# Mutating a helical minibinder against a LuxR-family regulator

A phenylalanine, followed in the sequence by two leucines and an isoleucine, made a distinctive greasy landmark at this site on the target. That target was a LuxR-family regulatory protein from Flavobacteriaceae, possibly a single domain of it, and the binder was a 63-residue minibinder.

Target sequence: MHTLSKLLSDKELVYLSLTYQGVDKKAIAKKLRFKDNRTHRYIEKRIFDKLSVYNWHNAFRRAFYLQLLDRQDFLLIDIQKEASTISTEITEILNSTEIDDKEKELVIYLALLSFQIKIEYSYLFKEKE

Starting binder: MSKKEEKELRKLMKEMKEKFNEIQSLLASGKKSSKKTIIKKLSELKKVIDKIAKLQKEYAANQ

In silico complex, binder last:
Amino acid sequence: MHTLSKLLSDKELVYLSLTYQGVDKKAIAKKLRFKDNRTHRYIEKRIFDKLSVYNWHNAFRRAFYLQLLDRQDFLLIDIQKEASTISTEITEILNSTEIDDKEKELVIYLALLSFQIKIEYSYLFKEKE
Amino acid sequence: MSKKEEKELRKLMKEMKEKFNEIQSLLASGKKSSKKTIIKKLSELKKVIDKIAKLQKEYAANQ
Repeated sequence: MHTLSKLLSDKELVYLSLTYQGVDKKAIAKKLRFKDNRTHRYIEKRIFDKLSVYNWHNAFRRAFYLQLLDRQDFLLIDIQKEASTISTEITEILNSTEIDDKEKELVIYLALLSFQIKIEYSYLFKEKE
Repeated sequence: MSKKEEKELRKLMKEMKEKFNEIQSLLASGKKSSKKTIIKKLSELKKVIDKIAKLQKEYAANQ
């Protein structure tokens, strides 16, 4: 089950998650540090090719089937548990000798971004709307 | 949620974002000496998250 996350890169997984949550493309580009709007089409094509789909509807269905998306990440979240999990993951990345420092920055940034999105989407701010 | 609780939540979310930015800045510097500071900042971030979680539980209990 856990090995399926390697089908998509970390950036592709975050892109998929943001798109599923309905985040607009300009906000996605800002969060992922895109310098060129054509990057959206490049990433979308890579995701579609890797999942063997032609549209986002089927991309999401395939992603849930393959467990690349988890509904609990978007509807119910124990933020204290998630905070402990991400703290452990970041500490492990920082201690790794197999990952260079530039890659550590990117991986940790994407992990923190994913966690921030889960908090903002899942419960307190959604209920206010 | 009251206006007071909403203001408190907004303040905590801003603090959380500031801690995220601080950690990213330390990571971007690339300095080995930043590792201990990053771990300390993660602990501070967790404290902010604990406050947000407490506010959530108080709100749910009052429904």

Nobody measured binding here, and every structure and effect below came from a structure prediction model. Each mutant was built on, and compared with, the best design so far, which I call the template.

## The middle of helix 1 and its neighbor on helix 2

K17R was, in summary, a predicted improvement. The starting binder had no reliably modelled binding mode, whereas the new Arg17 lay against target Glu120 and formed a salt bridge with it. Lysine is also positive, so the benefit may have come from arginine's longer reach and its flat guanidinium group, which pairs well with a carboxylate. This mutant became the template.

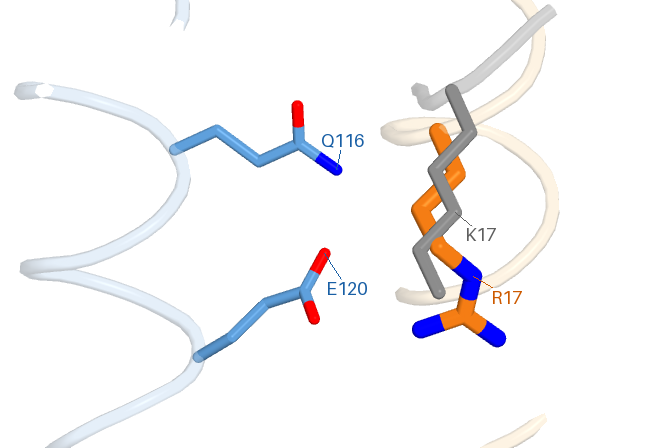
K17R near target Gln116 and Glu120, with the old side chain in gray, the new one in orange and target residues in blue. Dashes in these pictures mark polar contacts in a single prediction; the text counts only contacts that most of the models share.

The computed effect of M13F/I49L on affinity was strongly beneficial. Binder Met13 had touched target Ile119 and Glu120; Phe13 kept these and also reached Phe74 and Tyr123. On helix 2, binder Leu49 held on to target Ala83 and Phe115 but gave up Ile79. Elsewhere, binder Leu9 gained target Phe74, while binder Met16 and Ile23 lost some packing. A ring bridging the target's aromatics is an appealing explanation, though neither mutation was tested alone. Both were carried forward.

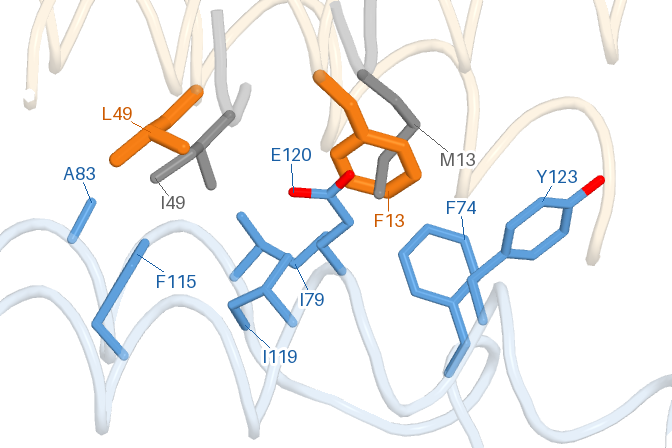
M13F/I49L among target Phe74, Ile79, Ala83, Phe115, Ile119, Glu120 and Tyr123.

## Around target Phe74 and Ile79

From what the model said, K46Y/Q56E likely diminished binding severely. Binder Lys46 had only grazed target Ser84, but binder Gln56 had hydrogen-bonded to the backbone of target Phe74 and Ile77 while resting on Phe74, Leu75 and Ile79. The mutant could not be placed with confidence. Glutamate lacks glutamine's hydrogen-bond donor and brings a charge into greasy surroundings, which makes it the likelier culprit.

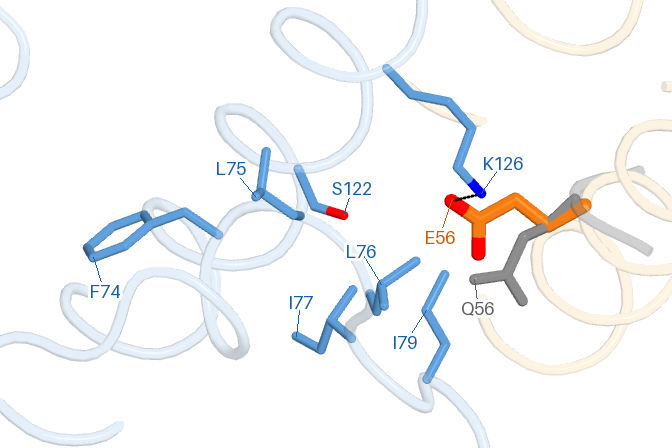
Q56E beside target Phe74, Leu75, Ile77 and Ile79.

In simulations of the complex, F13V/Q56M/Q63F was predicted to bind far less favorably than the template. No dependable pose remained. Valine probably could not span target Phe74 and Tyr123 as binder Phe13 had, and methionine cannot reproduce the hydrogen bonds of binder Gln56. The binder's terminal Gln63 had merely brushed target Leu75, but the blame could not be divided.

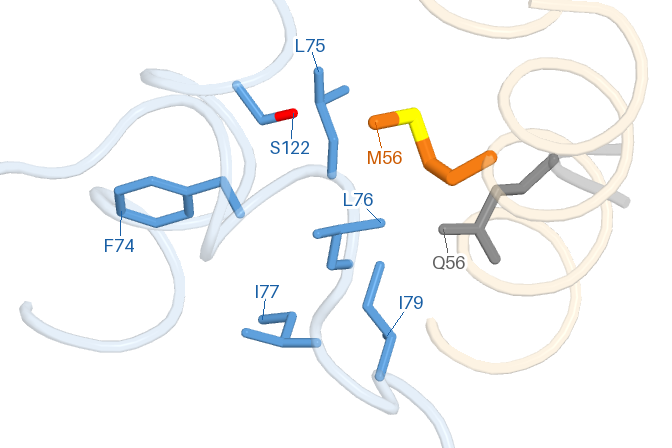
Q56M with target Phe74, Leu75, Ile77, Ile79 and Ser122.

## The binder's interface leucines

L27Q/L42V/L49G was one to drop, predicted to bind much worse. Binder Leu27 had rested on target Glu105 and Ile108, binder Leu42 on target Ile90, and binder Leu49 on target Ala83 and Phe115. The model found no convincing arrangement without them. Each mutation removed nonpolar surface, and glycine may also have destabilized helix 2.

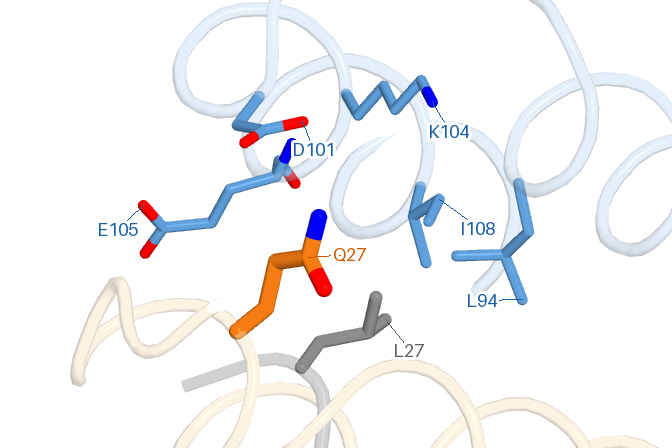
L27Q near target Leu94, Lys104, Glu105 and Ile108.

## Target Gln80 and the binder's N-terminus

With M1P/D50F/I52Y in place, the modelled engagement of the target was far worse than with the template. Binder Met1 had touched target Tyr123, binder Asp50 had hydrogen-bonded to target Gln80, and binder Ile52 had leaned on target Phe74. The mutant's placement was too uncertain to read new contacts from. Tyrosine might have crowded Phe74, but that is a guess.

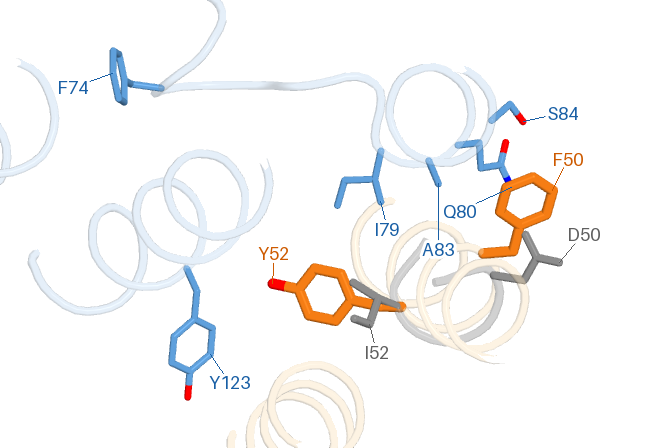
D50F and I52Y with target Phe74, Ile79, Gln80 and Tyr123.

K57F amounted to a large predicted setback. Binder Lys57 had donated a hydrogen bond to target Gln80, and with phenylalanine there the complex lost its defined pose. Since this mutation came alone, the effect belonged to position 57. I infer that a flexible polar donor suited this spot better than a rigid ring.

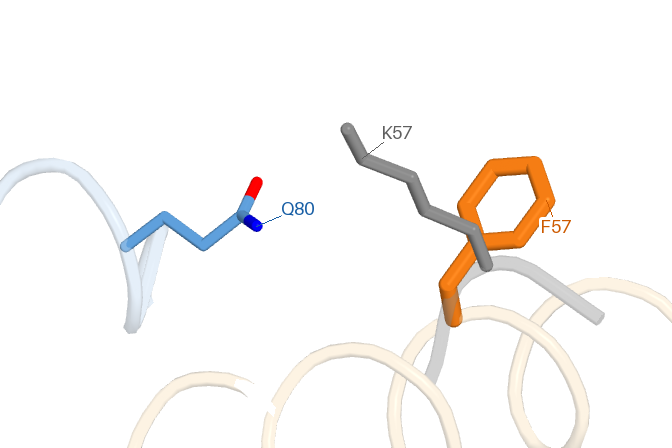
K57F next to target Gln80.

The expected effect of M1Y/R10Q on affinity was sharply detrimental. Binder Met1 had sat on target Tyr123, and binder Arg10 had only skimmed target Tyr123 and Leu124, yet the mutant had no trustworthy pose. Such light contacts did not explain so large a loss.

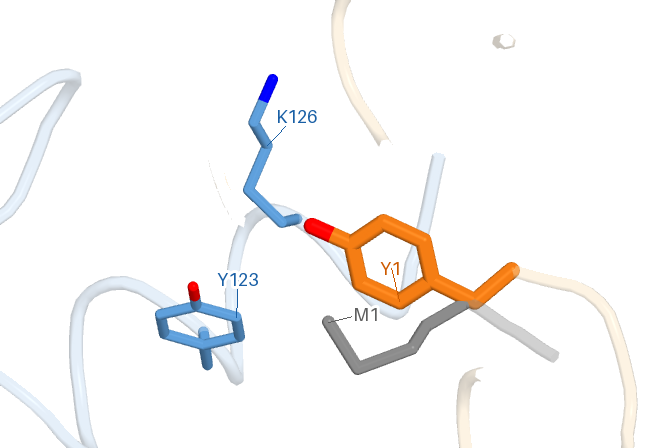
M1Y near target Tyr123 and Lys126.

## The target helix from Glu105 to Gln116

Going by the model, Q24F/K46N likely had little or no effect on binding. Binder Gln24 had hydrogen-bonded to target Glu105 and the Tyr109 backbone; Phe24 lost those bonds, stayed against Tyr109 and Leu112, and added Leu113. Binder position 46 swapped its faint touch on target Ser84 for a hydrogen bond to Ser87.

The binder also shifted, gaining packing on target Ile79, Tyr109 and Ile119, while its Leu9 and Phe13 left target Phe74 and its Met1 left target Tyr123. The gains and losses apparently cancelled, and the template was unchanged.

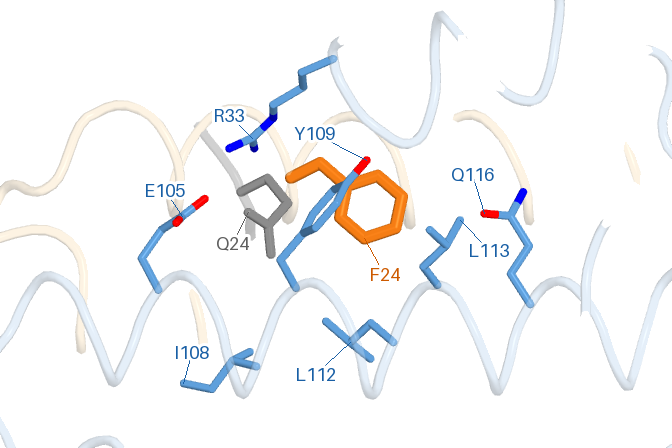
Q24F among target Glu105, Tyr109, Leu112 and Leu113.

When the complex was simulated, the predicted binding of F20W/K35F/A53I was much less favorable than the template's. Binder Phe20 had nestled against target Leu112, Phe115 and Gln116, binder Lys35 had hydrogen-bonded to target Asn95, and binder Ala53 had fitted against target Ile79 and Gln80. No credible pose emerged. Extra bulk at already occupied spots could account for that, as could the lost donor.

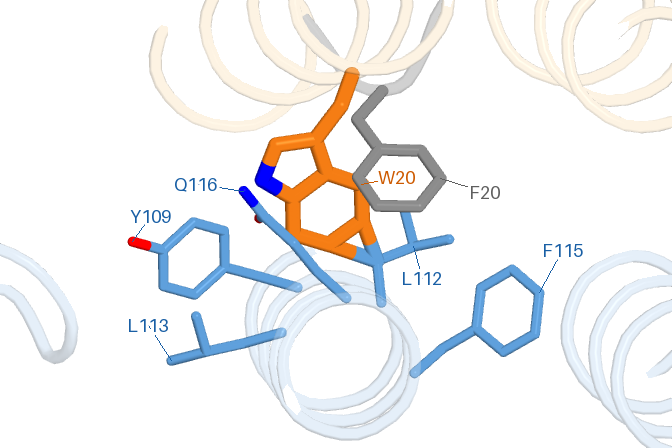
F20W beside target Tyr109, Leu112, Phe115 and Gln116.

## The Ile79 to Ser87 surface and the ends of helix 1

E6M/R10I/A53W was a discard, with far worse predicted binding. Binder Glu6 had been close to the like-charged target Glu127, so removing its charge might have helped, and binder Arg10 had made only glancing contacts. Even so, the model could not settle on a pose. My suspicion falls on tryptophan, which needs much more room than binder Ala53 had taken against target Ile79 and Gln80.

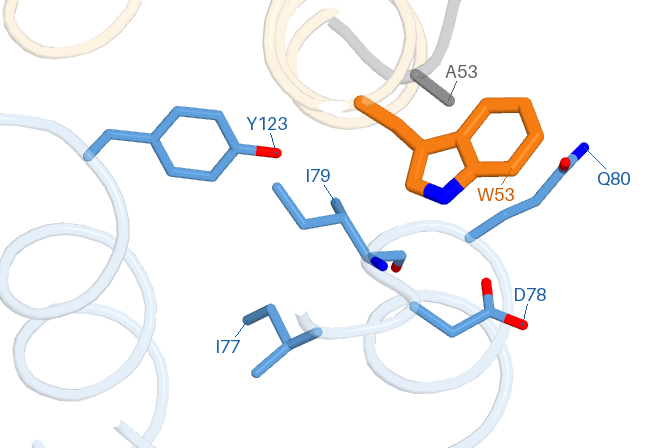
A53W with target Ile77, Asp78, Ile79 and Gln80.

With K46I in place, the target was predicted to be engaged less well than by the template. Binder Ile46 packed against target Ala83, where lysine had just reached Ser84. However, binder Phe13 lost target Phe74, and binder Gln24 lost its hydrogen bond to target Glu105 and its contact with Leu112. The β-branched side chain may have nudged the whole binder, so that a local gain cost contacts on the other helix.

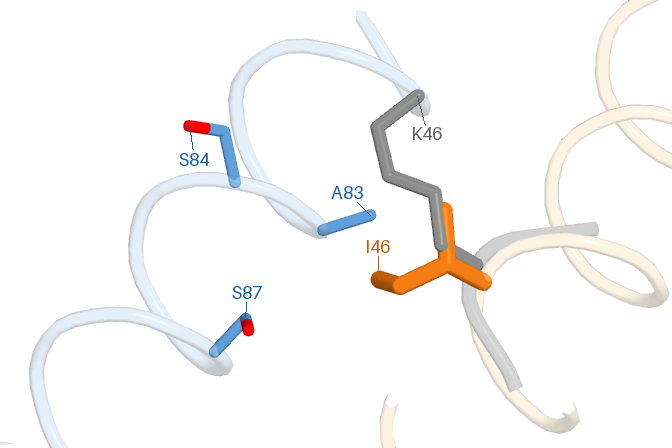
K46I facing target Ala83, Ser84 and Ser87.

## Target Ile108 and Ile79

The computed verdict on L27K/A53L/Y59L was a major setback. Lysine put a charge where binder Leu27 had met target Glu105 and Ile108, leucine enlarged binder Ala53, and binder Tyr59 lost the ring that had lain on target Leu75. A salt bridge to Glu105 was conceivable, but there was no reliable pose to support one.

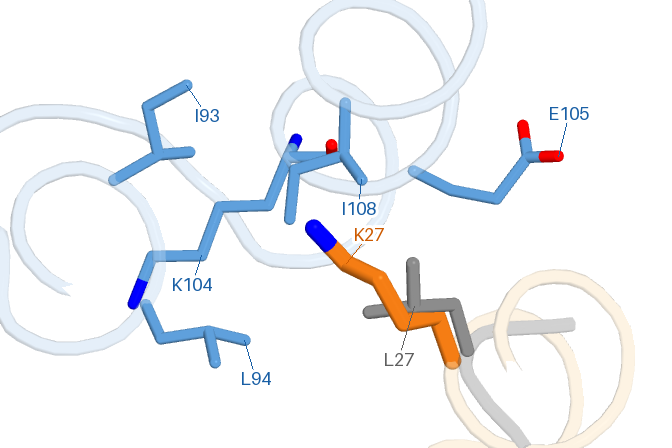
L27K laid onto the earlier design's pose, near target Leu94, Lys104, Glu105 and Ile108.

For affinity, F13Q/L27F/A53V was predicted to be highly detrimental. It removed the binder's Phe13 ring from the patch around target Phe74 and Tyr123, and added bulk facing target Ile108 and Ile79. The binding mode again became uncertain. Every larger residue tried at binder position 53 had now fared badly, which suggested a tight fit, although each had come with other mutations.

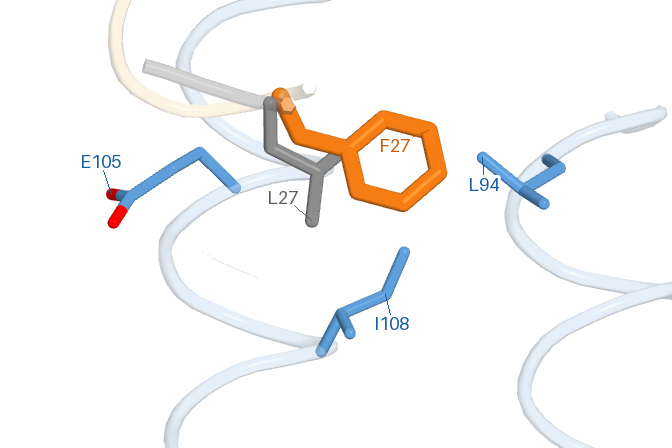
L27F laid onto the earlier design's pose, with target Leu94, Glu105 and Ile108.

## Target Tyr109, Gln80 and the C-terminal loop

Q24L/S33P/D50F was a keeper, modelled as binding the target better. Binder Leu24 gave up glutamine's hydrogen bonds and its contact with target Leu112, and sat on Tyr109 and Leu113. In the binder's loop, Pro33 lightly touched target Glu105, where serine had made no lasting contact. Binder Phe50 lay against target Gln80 instead of hydrogen-bonding to it. Farther away, binder Glu6, Leu9 and Arg10 all gained contact with target Phe125.

Nonpolar packing may have been worth more than the hydrogen bonds it replaced, or proline may have steadied the loop. D50F had also been part of M1P/D50F/I52Y, a reminder that a poor combination does not condemn each member. All three mutations entered the template.

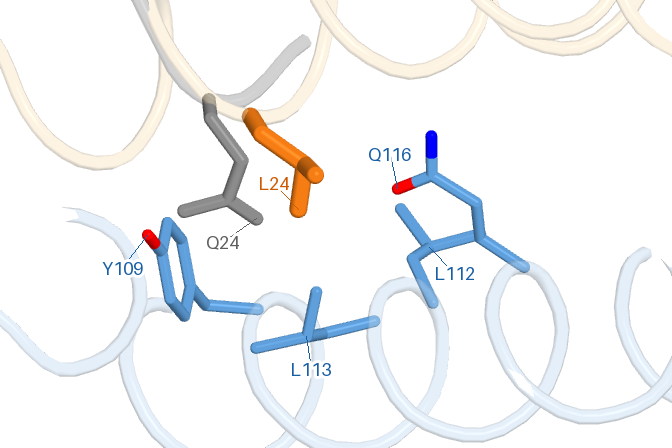
Q24L, with the old binder laid onto the new pose, beside target Tyr109, Leu112, Leu113 and Gln116.

In the simulated complex, R10E/L42V/K46I was predicted to bind less favorably than this new template. Binder Arg10 had lain along target Phe125 and Lys128 and hydrogen-bonded to the Lys126 backbone; Glu10 lost all that and sat near the negative target Glu127. Binder Val42 kept target Ile90 but lost Ser87, which binder Ile46 picked up alongside Ala83. Binder Met1 and Glu6 also let go of target Tyr123. Charge repulsion plausibly contributed, though K46I had already been unfavorable alone.

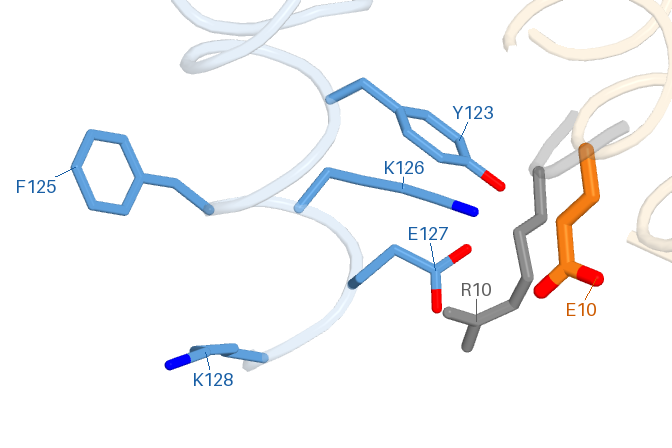
R10E with target Tyr123, Phe125, Lys126, Glu127 and Lys128.

## The whole interface

The best design was the Q24L/S33P/D50F mutant, which carried M13F/K17R/Q24L/S33P/I49L/D50F relative to the start. It was predicted to bind far better than the starting binder, with a confidently modelled interface.

Final binder: MSKKEEKELRKLFKEMREKFNEILSLLASGKKPSKKTIIKKLSELKKVLFKIAKLQKEYAANQ

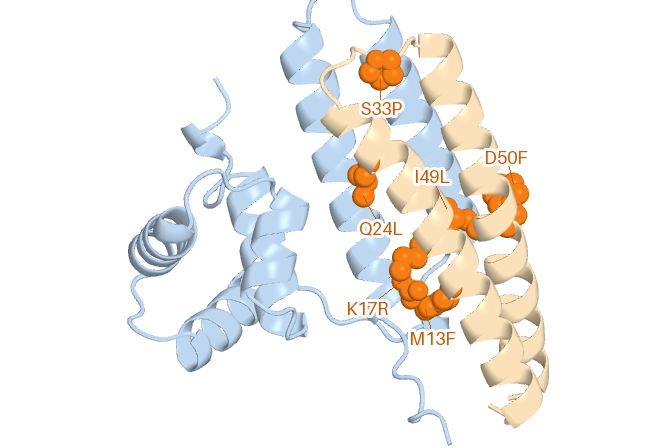
The final complex, with the target in pale blue, the binder in pale orange and side chains that differ from the start as orange spheres.

Against this target, the predictions favored a long nonpolar face spread over both binder helices. On helix 1, that meant aromatic rings at position 13, facing target Phe74, Ile119 and Tyr123, and at 20, facing target Leu112 and Phe115, plus leucines at 24 and 27 near target Tyr109. On helix 2, it meant leucines at 42 and 49 and a small alanine at 53, with room for phenylalanine at 50.

The favored polar residues on the binder were Arg17 for target Glu120, Lys57 for target Gln80, Gln56 for the target backbone at Phe74 and Ile77, and Arg10 for the target's C-terminal loop. Single mutations supported the first two, while the others rested on combinations.

The predictions argued most directly against phenylalanine at binder position 57 and isoleucine at 46. More tentatively, they argued against enlarging Ala53, removing the ring at 13, stripping out the interface leucines, replacing the Gln56 amide, or putting an acid at position 10 beside target Glu127.